The target is carbonic anhydrase, an enzyme that interconverts carbon dioxide and bicarbonate. Its site spans a helical surface and the neighboring strands and loops, with hydrophobic patches set among charged side chains.

Target sequence: MTEKLFANNKEWVESITRENRDFFINSSRGQSPKIVWFGCSDSRVPVETIVKSGPGEIFVHRNIANQFNHSDLNSLSVLEYAVKFLEVEHVVVCGHYGCGGVLCSMTNNQHGLVDNWIRGIKDVYRNNKKLVESCGSDKEKANLLVELNVKQQVQNISATDIVQTAWAKGKKLTIHGWAYQLDTGLLKDLKVDICSEQDLEDQIYNYKI

Starting design, a 69-residue minibinder: GNPSGITFDQALAMVARGALPVDPLDDEEEAAARAFYEDYLREQGRSPDDVSGVERINVILEWDRRRKQ

Structure prediction before any mutation:
Amino acid sequence: MTEKLFANNKEWVESITRENRDFFINSSRGQSPKIVWFGCSDSRVPVETIVKSGPGEIFVHRNIANQFNHSDLNSLSVLEYAVKFLEVEHVVVCGHYGCGGVLCSMTNNQHGLVDNWIRGIKDVYRNNKKLVESCGSDKEKANLLVELNVKQQVQNISATDIVQTAWAKGKKLTIHGWAYQLDTGLLKDLKVDICSEQDLEDQIYNYKI
Amino acid sequence: GNPSGITFDQALAMVARGALPVDPLDDEEEAAARAFYEDYLREQGRSPDDVSGVERINVILEWDRRRKQ
């Protein structure tokens, strides 16, 4: 199985260089993506594939259930590098319907370490309990919670000093929330964009900069 | 189509269940909210299949805010 991946890689290189001989040499000189993507590790949601992008176009982070936690040095480092050094103009949080982490968060079953990782999704549920529980089925609840989880991560990213400092310096930076639909392959814009300090829902997060 | 998330009808039912900060609606008000949603989609050139449950909820909230101005 893994030998086929090396063969496929060679075929990909040949197809790319047939169309553009110097592609990889030029790509090796640096990167200037305009987008950083915070997506789910789910194997069915490969970032570059679903938006038809190539090497160098998108700075990518993936984890279970597309979380952005305030004390997670991994995701914070990705955001800082993207915003401060790469000067991206767009941060995308992209969830997906049928997310295993969201579904796990809706049960009392134990799944191991992932239970601690997805604890924040239970908080999203609790903070929106009236709304989620008004859904007519567990599938409807899960689909809504997927969207609310993405919205929460958009808010978490927007509240960082990283993003707020960029806005204070006059940088154009938009934080987007999208959801990928597994059974159609289509992205949905959740319309939860935050483009500036004025768009923050709760002023307790607004830093004095 | 391929709707994901809650439908607009389900979002209206949330109003009736007290899950949204919107006073209960009579039939005429529900028809008005639906007309507002249809105009919203038309103005953006978007299919209902492009719209999420959170956005449908937000459309109801926006309609309610505007009619109370």
């Amino acid at each position: 199985m893994t030998e086929k991946l090396f063969a496929n890689n060679k075929e990909w290189v040949e197809s790319i260089t047939r169309e553009n001989r110097d592609f990889f040499i030029n790509s090796s000189r640096g990167q200037s993506p305009k987008i950083v993507w915070f997506g789910c590790s789910d194997s069915r949601v490969p970032v570059e594939t679903i938006v038809k992008s190539g090497p160098g176009e998108i700075f990518v982070h993936r984890n279970i259930a597309n979380q952005f936690n305030h004390s997670d040095l991994n995701s914070l480092s990705v955001l800082e590098y993207a915003v401060k050094f790469l000067e991206v103009e767009h941060v995308v949080v992209c969830g997906h319907y049928g997310c295993g982490g969201v579904l796990c968060s809706m049960t009392n079953n134990q799944h191991g370490l992932v239970d601690n990782w997805i604890r924040g999704i239970k908080d999203v549920y609790r903070n929106n309990k009236k709304l989620v529980e008004s859904c007519g089925s567990d599938k409807e609840k899960a689909n809504l919670l997927v969207e609310l989880n993405v919205k929460q991560q958009v808010q978490n990213i927007s509240a960082t000093d990283i993003v707020q400092t960029a806005w204070a310096k006059g940088k154009k930076l938009t934080i987007h929330g999208w959801a990928y639909q597994l059974d159609t392959g289509l992205l949905k814009d959740l319309k939860v964009d935050i483009c500036s300090e004025q768009d923050l829902e709760d002023q307790i997060y607004n830093y004095k900069i | 189509g391929n709707p994901s998330g809650i439908t607009f009808d389900q979002a209206l039912a949330m109003v009736a269940r007290g899950a949204l900060p919107v006073d209960p609606l009579d039939d005429e008000e529900e028809a008005a909210a639906r007309a507002f949603y249809e105009d919203y989609l038309r103005e953006q050139g978007r299919s209902p299949d492009d719209v999420s449950g959170v956005e449908r909820i937000n459309v109801i909230l926006e309609w309610d805010r505007r009619r109370k101005q």

All structures and binding outcomes here come from computation, not experiment.

Initially, binder M14, L20 and I57 gather around target L131, while the backbone of G53 and V54, at the start of the binder's third helix, hydrogen-bonds to target E147. The binder's N-terminal loop reaches target Y97 and Q181. Binder R46 and R56 sit near like charges, target K191 and K188 respectively. Each mutant is built on the working design, the best binder so far.

## Mutant 1: P3S, D26S

With the loop mutations P3S and D26S, predicted affinity increases. P3 only grazes target K188, whereas S3 hydrogen-bonds to target D183. Position 26 has no stable target contact in either form, so the new bond is the likelier cause, though it is not tested alone. Both mutations enter the working design.

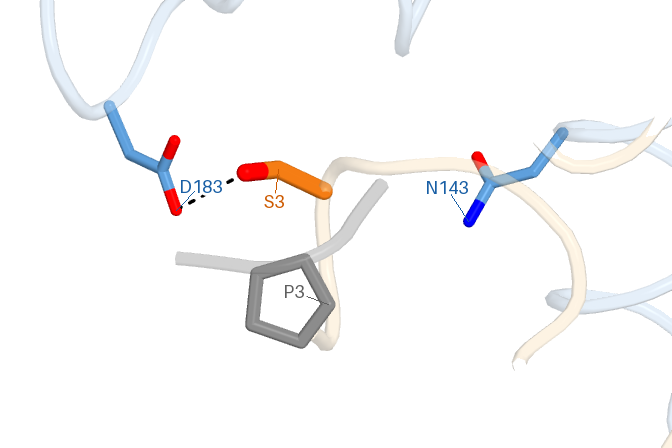
P3S beside target N143 and D183, with the old side chain gray, the new one orange and target residues blue. In every panel, a dashed line is a polar contact in that particular model; the text counts only contacts that most of the models share.

## Mutant 2: A19M, L20A

Pairing A19M with L20A sends computed binding sharply down. In the working design, these loop residues rest against target K130 and L131 respectively, but the mutant cannot be placed reliably. Alanine may leave L131 poorly covered, or methionine may crowd K130. Neither is kept.

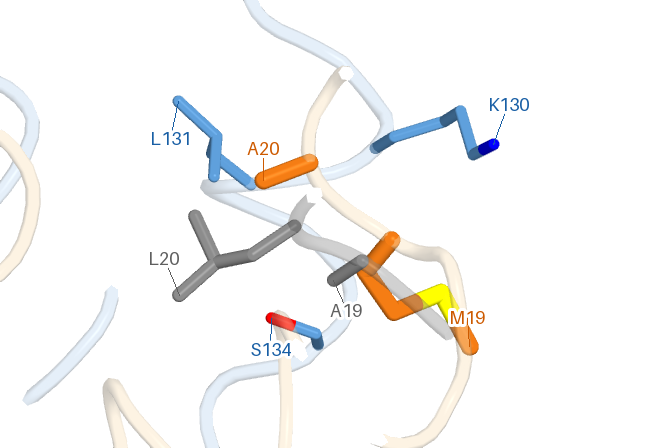
A19M and L20A near target K130, L131 and S134.

## Mutant 3: D50E, V51L

The D50E, V51L mutant underperforms in silico and is set aside. Loop position 50 stays peripheral, and L51 retains the backbone hydrogen bond to target K188. Binder S3 and M14 gain packing, but S52 leaves target L190, suggesting that the longer side chains shift this loop unfavorably.

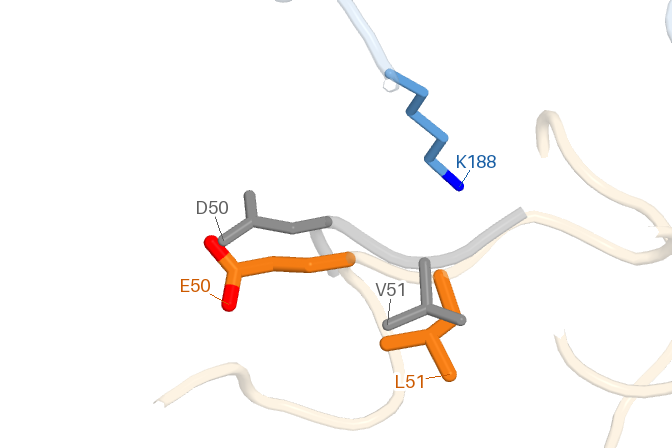
D50E and V51L beside target K188.

## Mutant 4: N2R, I57V

N2R with I57V is expected to reduce affinity. N2 lies against target K139 and bonds through its backbone to N143, while arginine only brushes D183 and T184. In helix 3, the shorter valine hardly reaches target L131, which binder L20 also releases. Either loss could account for the result, and the working design stands.

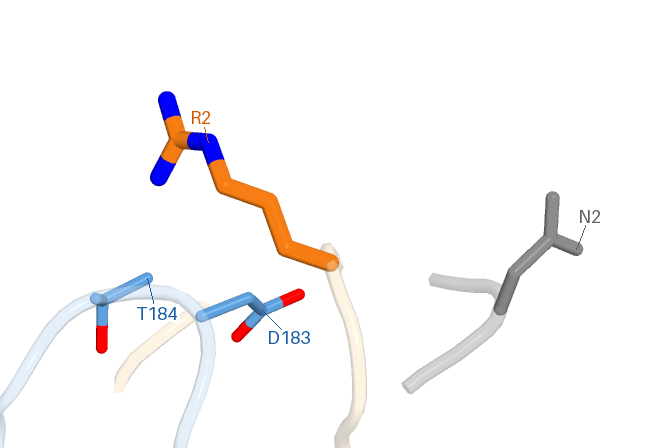
N2R near target D183 and T184.

## Mutant 5: S4N, V51I, S52Q, E55A

When S4N, V51I, S52Q and E55A are combined, predicted affinity decreases steeply, and the set is dropped. The original residues supply backbone hydrogen bonds to target N143 and K188, plus packing along K188, L190 and K191. No dependable complex emerges to show which change matters.

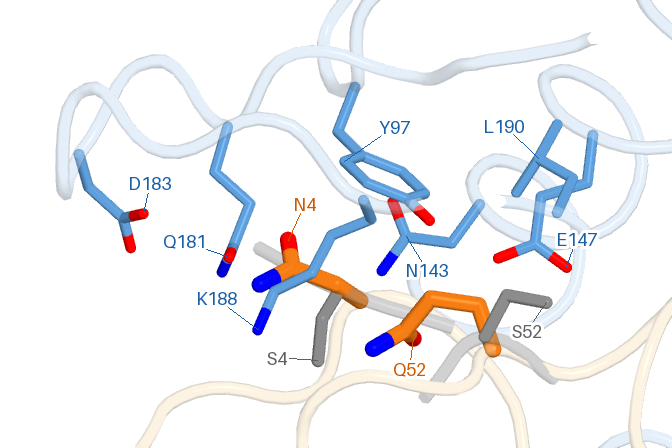
S52Q and S4N among target Y97, N143, K188 and L190.

## Mutant 6: S3Q, R46K, S52A, I57M

With S3Q, R46K, S52A and I57M, computed binding goes down, so none is adopted. The mutant's placement is uncertain. Lysine preserves the positive charge near target K191, while the other changes may disturb contacts with target D183, L190 and L131.

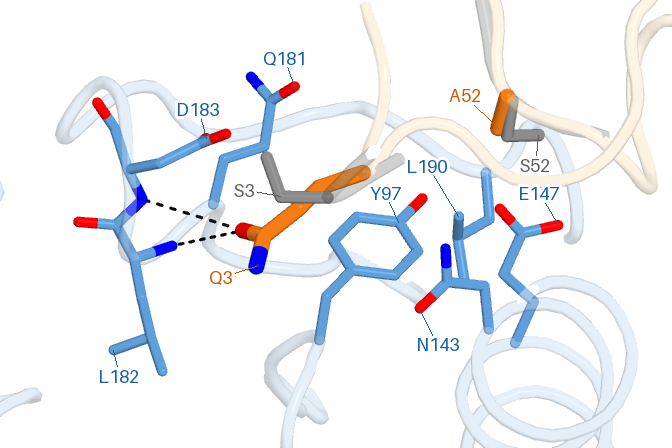
S3Q and S52A with target Y97, D183 and L190.

## Mutant 7: S3P, Q10S, R34Y, R46L

S3P, Q10S, R34Y and R46L leave predicted affinity essentially unchanged. Proline trades the hydrogen bond to target D183 for packing, S10 still bonds to target E140, and position 34 in helix 2 stays outside the interface. L46 removes a like charge near target K191, which now forms a salt bridge with binder E55. Gains and losses may cancel, and the working design is retained.

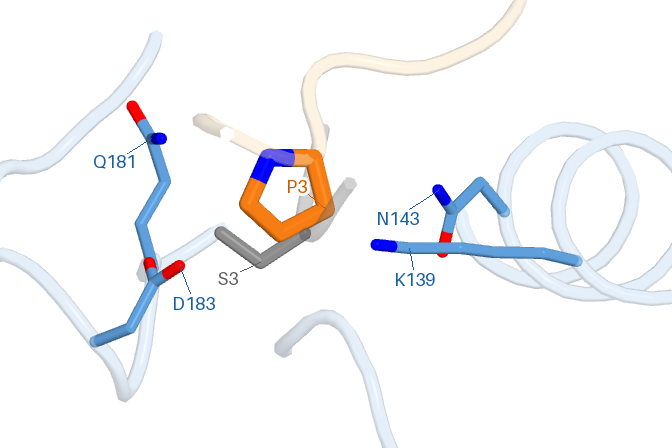
S3P among target K139, N143, Q181 and D183.

## Mutant 8: M14E, V51W

Introducing M14E and V51W is expected to reduce affinity greatly, and both are discarded. With no trustworthy structure, the cause is inferred. Glutamate in helix 1 would put a charge against hydrophobic target L131, and bulky tryptophan could displace the loop backbone that bonds to target K188.

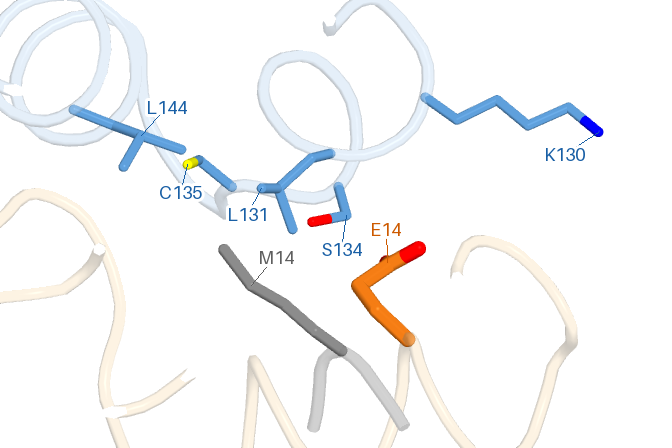
M14E near target L131, S134 and L144.

## Mutant 9: Q10Y, R46Y, V51D, E55S

The mutant carrying Q10Y, R46Y, V51D and E55S underperforms badly in silico and is not kept. It replaces the side chains that meet target E140 and K191 and alters the loop beside K188. Its binding geometry is unresolved, so the contacts cannot single out a cause.

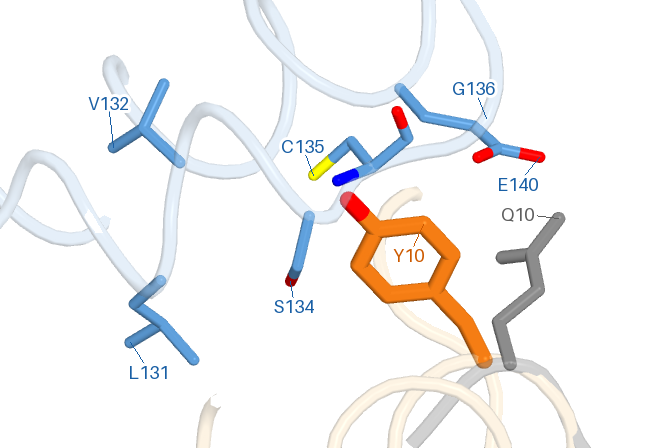
Q10Y near target S134, C135 and E140.

## Mutant 10: S4R, M14Y, G18W, S52L

After S4R, M14Y, G18W and S52L, computed binding goes far down, leaving the working design in place. The original residues contact target N143, L131, K130 and the K188/L190 pair, respectively. Every replacement is larger, so crowding is plausible, although no reliable model confirms it.

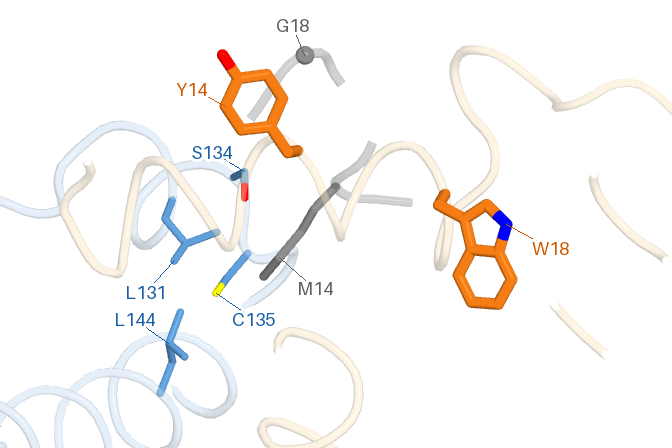
M14Y and G18W with target L131, S134, C135 and L144.

## Mutant 11: S4M, V54Y

With S4M and V54Y, predicted affinity decreases. Both positions keep their backbone hydrogen bonds. M4 adds packing against target Y97 and Q181, and Y54 extends beyond target E147 to L148, K151 and V192. However, binder L20 and S52 lose their hold on target L131 and L190. The added bulk may pry established contacts apart, and neither mutation carries forward.

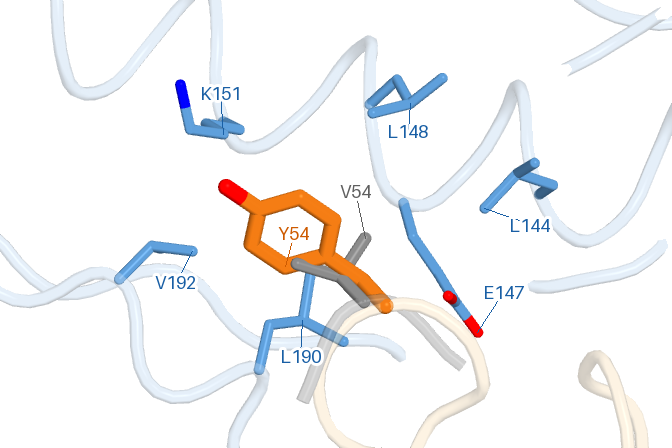
V54Y among target E147, L148, K151 and V192.

## Mutant 12: S3I, S52H, G53H, E55Q

S3I, S52H, G53H and E55Q together are expected to reduce affinity severely and are rejected. No convincing arrangement on the target is found. Isoleucine cannot make a side-chain hydrogen bond to target D183, the histidines may obstruct the approach of helix 3 to target E147, and glutamine removes a negative charge beside target K191.

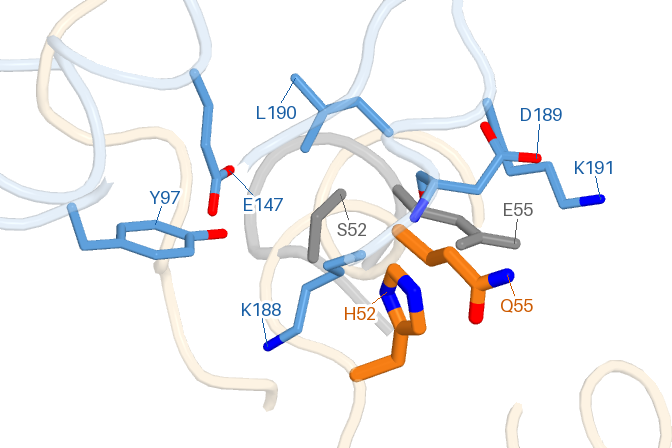
S52H and E55Q near target E147, K188, L190 and K191.

## Mutant 13: S3Y, S4F, I6R, M14D

The combination of S3Y, S4F, I6R and M14D underperforms in silico and is dropped. Its orientation is uncertain. Aromatic rings may fit poorly by target D183 and N143, while R6 and D14 would bring charges toward hydrophobic target L144 and L131.

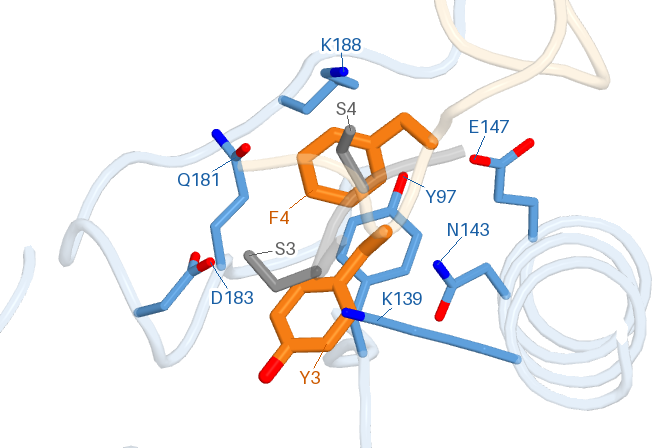
S3Y and S4F among target Y97, N143, Q181 and D183.

## Mutant 14: S3L, E55R

With S3L and E55R, computed binding goes down markedly, and neither is retained. Leucine lacks a hydroxyl to offer target D183, and arginine places a positive charge where E55 meets target K191. Both explanations are tentative because the complex cannot be modelled with confidence.

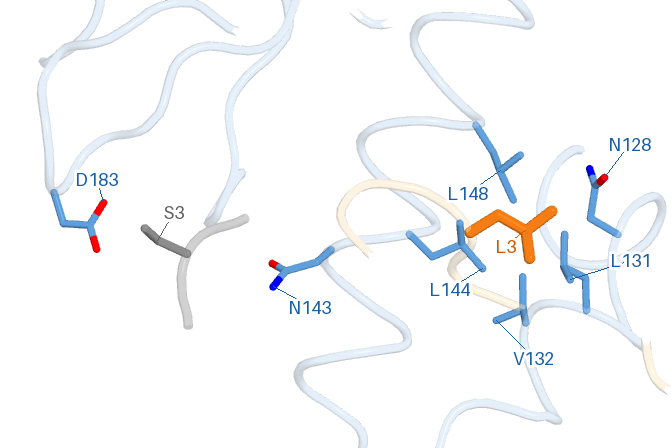
S3L with target L131, N143, L144 and D183.

## Mutant 15: S3P, I6V, V51A, R56V

With S3P, I6V, V51A and R56V, predicted affinity increases sharply. P3 gives up the bond to target D183, settles against Y97 and N143, and hydrogen-bonds to N143 through its backbone. V6 nestles against target L144, which I6 only skims. A51 loses the backbone bond to target K188, while V56 removes a like charge near that lysine and makes no lasting contact itself.

Elsewhere, binder G1 bonds to target K188, and binder S4 and M14 gain packing against target L144 and S134. Binder Q10 and S52 lose target E140 and L190. A snugger N-terminal loop and reduced repulsion plausibly outweigh these losses, but no mutation is isolated, and mutant 7 contains S3P without a net gain. All four join the working design.

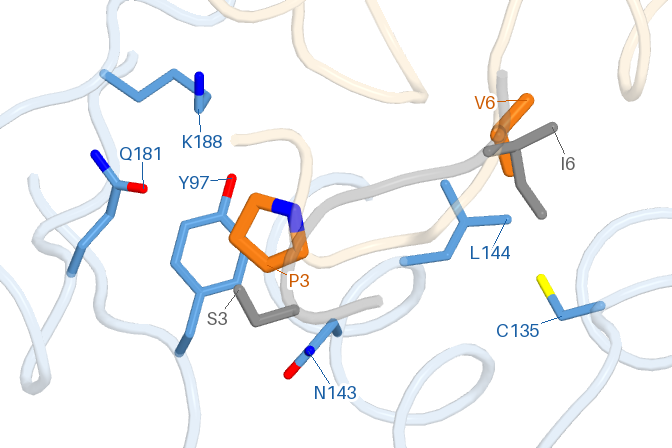
S3P and I6V among target Y97, N143, L144 and K188.

## Mutant 16: N2V, Q10S, D50H, E55Q

Adding N2V, Q10S, D50H and E55Q causes a large decrease in predicted affinity, so the working design stays. N2 and Q10 now have little target contact, whereas the D50 backbone bonds to target K188 and E55 lies against target K191. Losing two negative charges near these lysines is a reasonable explanation, though the mutant's own contacts are uncertain.

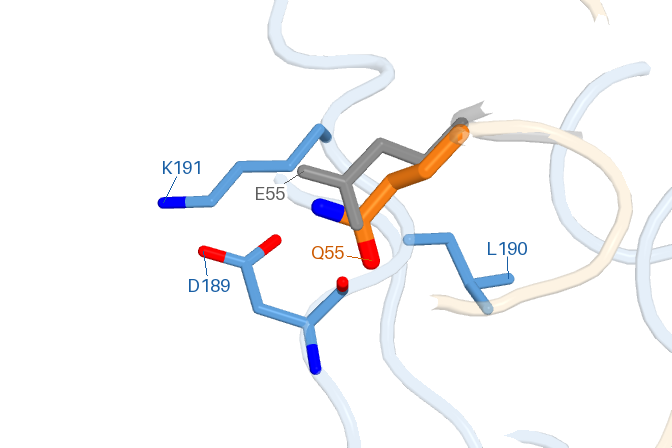
E55Q beside target D189, L190 and K191.

## What the predictions favor

Mutant 15 is the best design overall and far outperforms the start in silico, with a confidently modelled interface. It carries I6V, D26S, V51A and R56V, with position 3 restored to proline.

Final sequence: GNPSGVTFDQALAMVARGALPVDPLSDEEEAAARAFYEDYLREQGRSPDDASGVEVINVILEWDRRRKQ

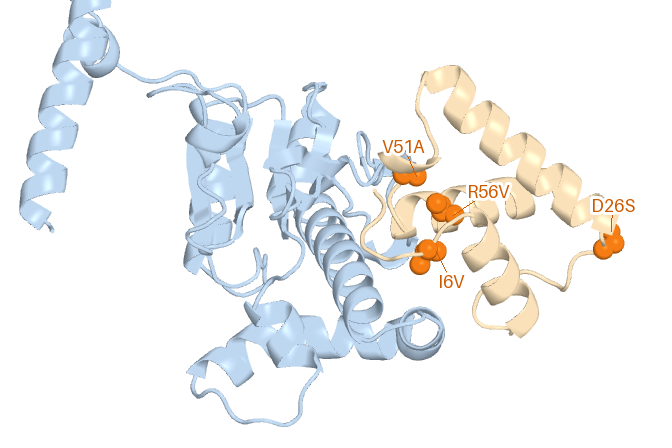
The final complex, with the target pale blue, the binder pale orange and side chains that differ from the start as orange spheres.

The predictions favor hydrophobic side chains at binder positions 14, 20 and 57 around target L131, and compact P3, S4 and V6 against target Y97, N143 and L144. They also favor modest size at binder positions 51 to 54, where the G53 and V54 backbone bonds to target E147. Near target K188 and K191, the preferred binder keeps acidic D50 and E55 and has an uncharged residue at 56. Every mutant that replaces E55 shows a large drop in computed binding.

Because mutations are always tested in groups, these preferences are inferences. They argue against placing charges or shortened side chains at the L131 patch, removing negative charge beside the target's K188 and K191, and adding bulk at binder positions 4 and 51 to 54, even when that bulk creates new contacts.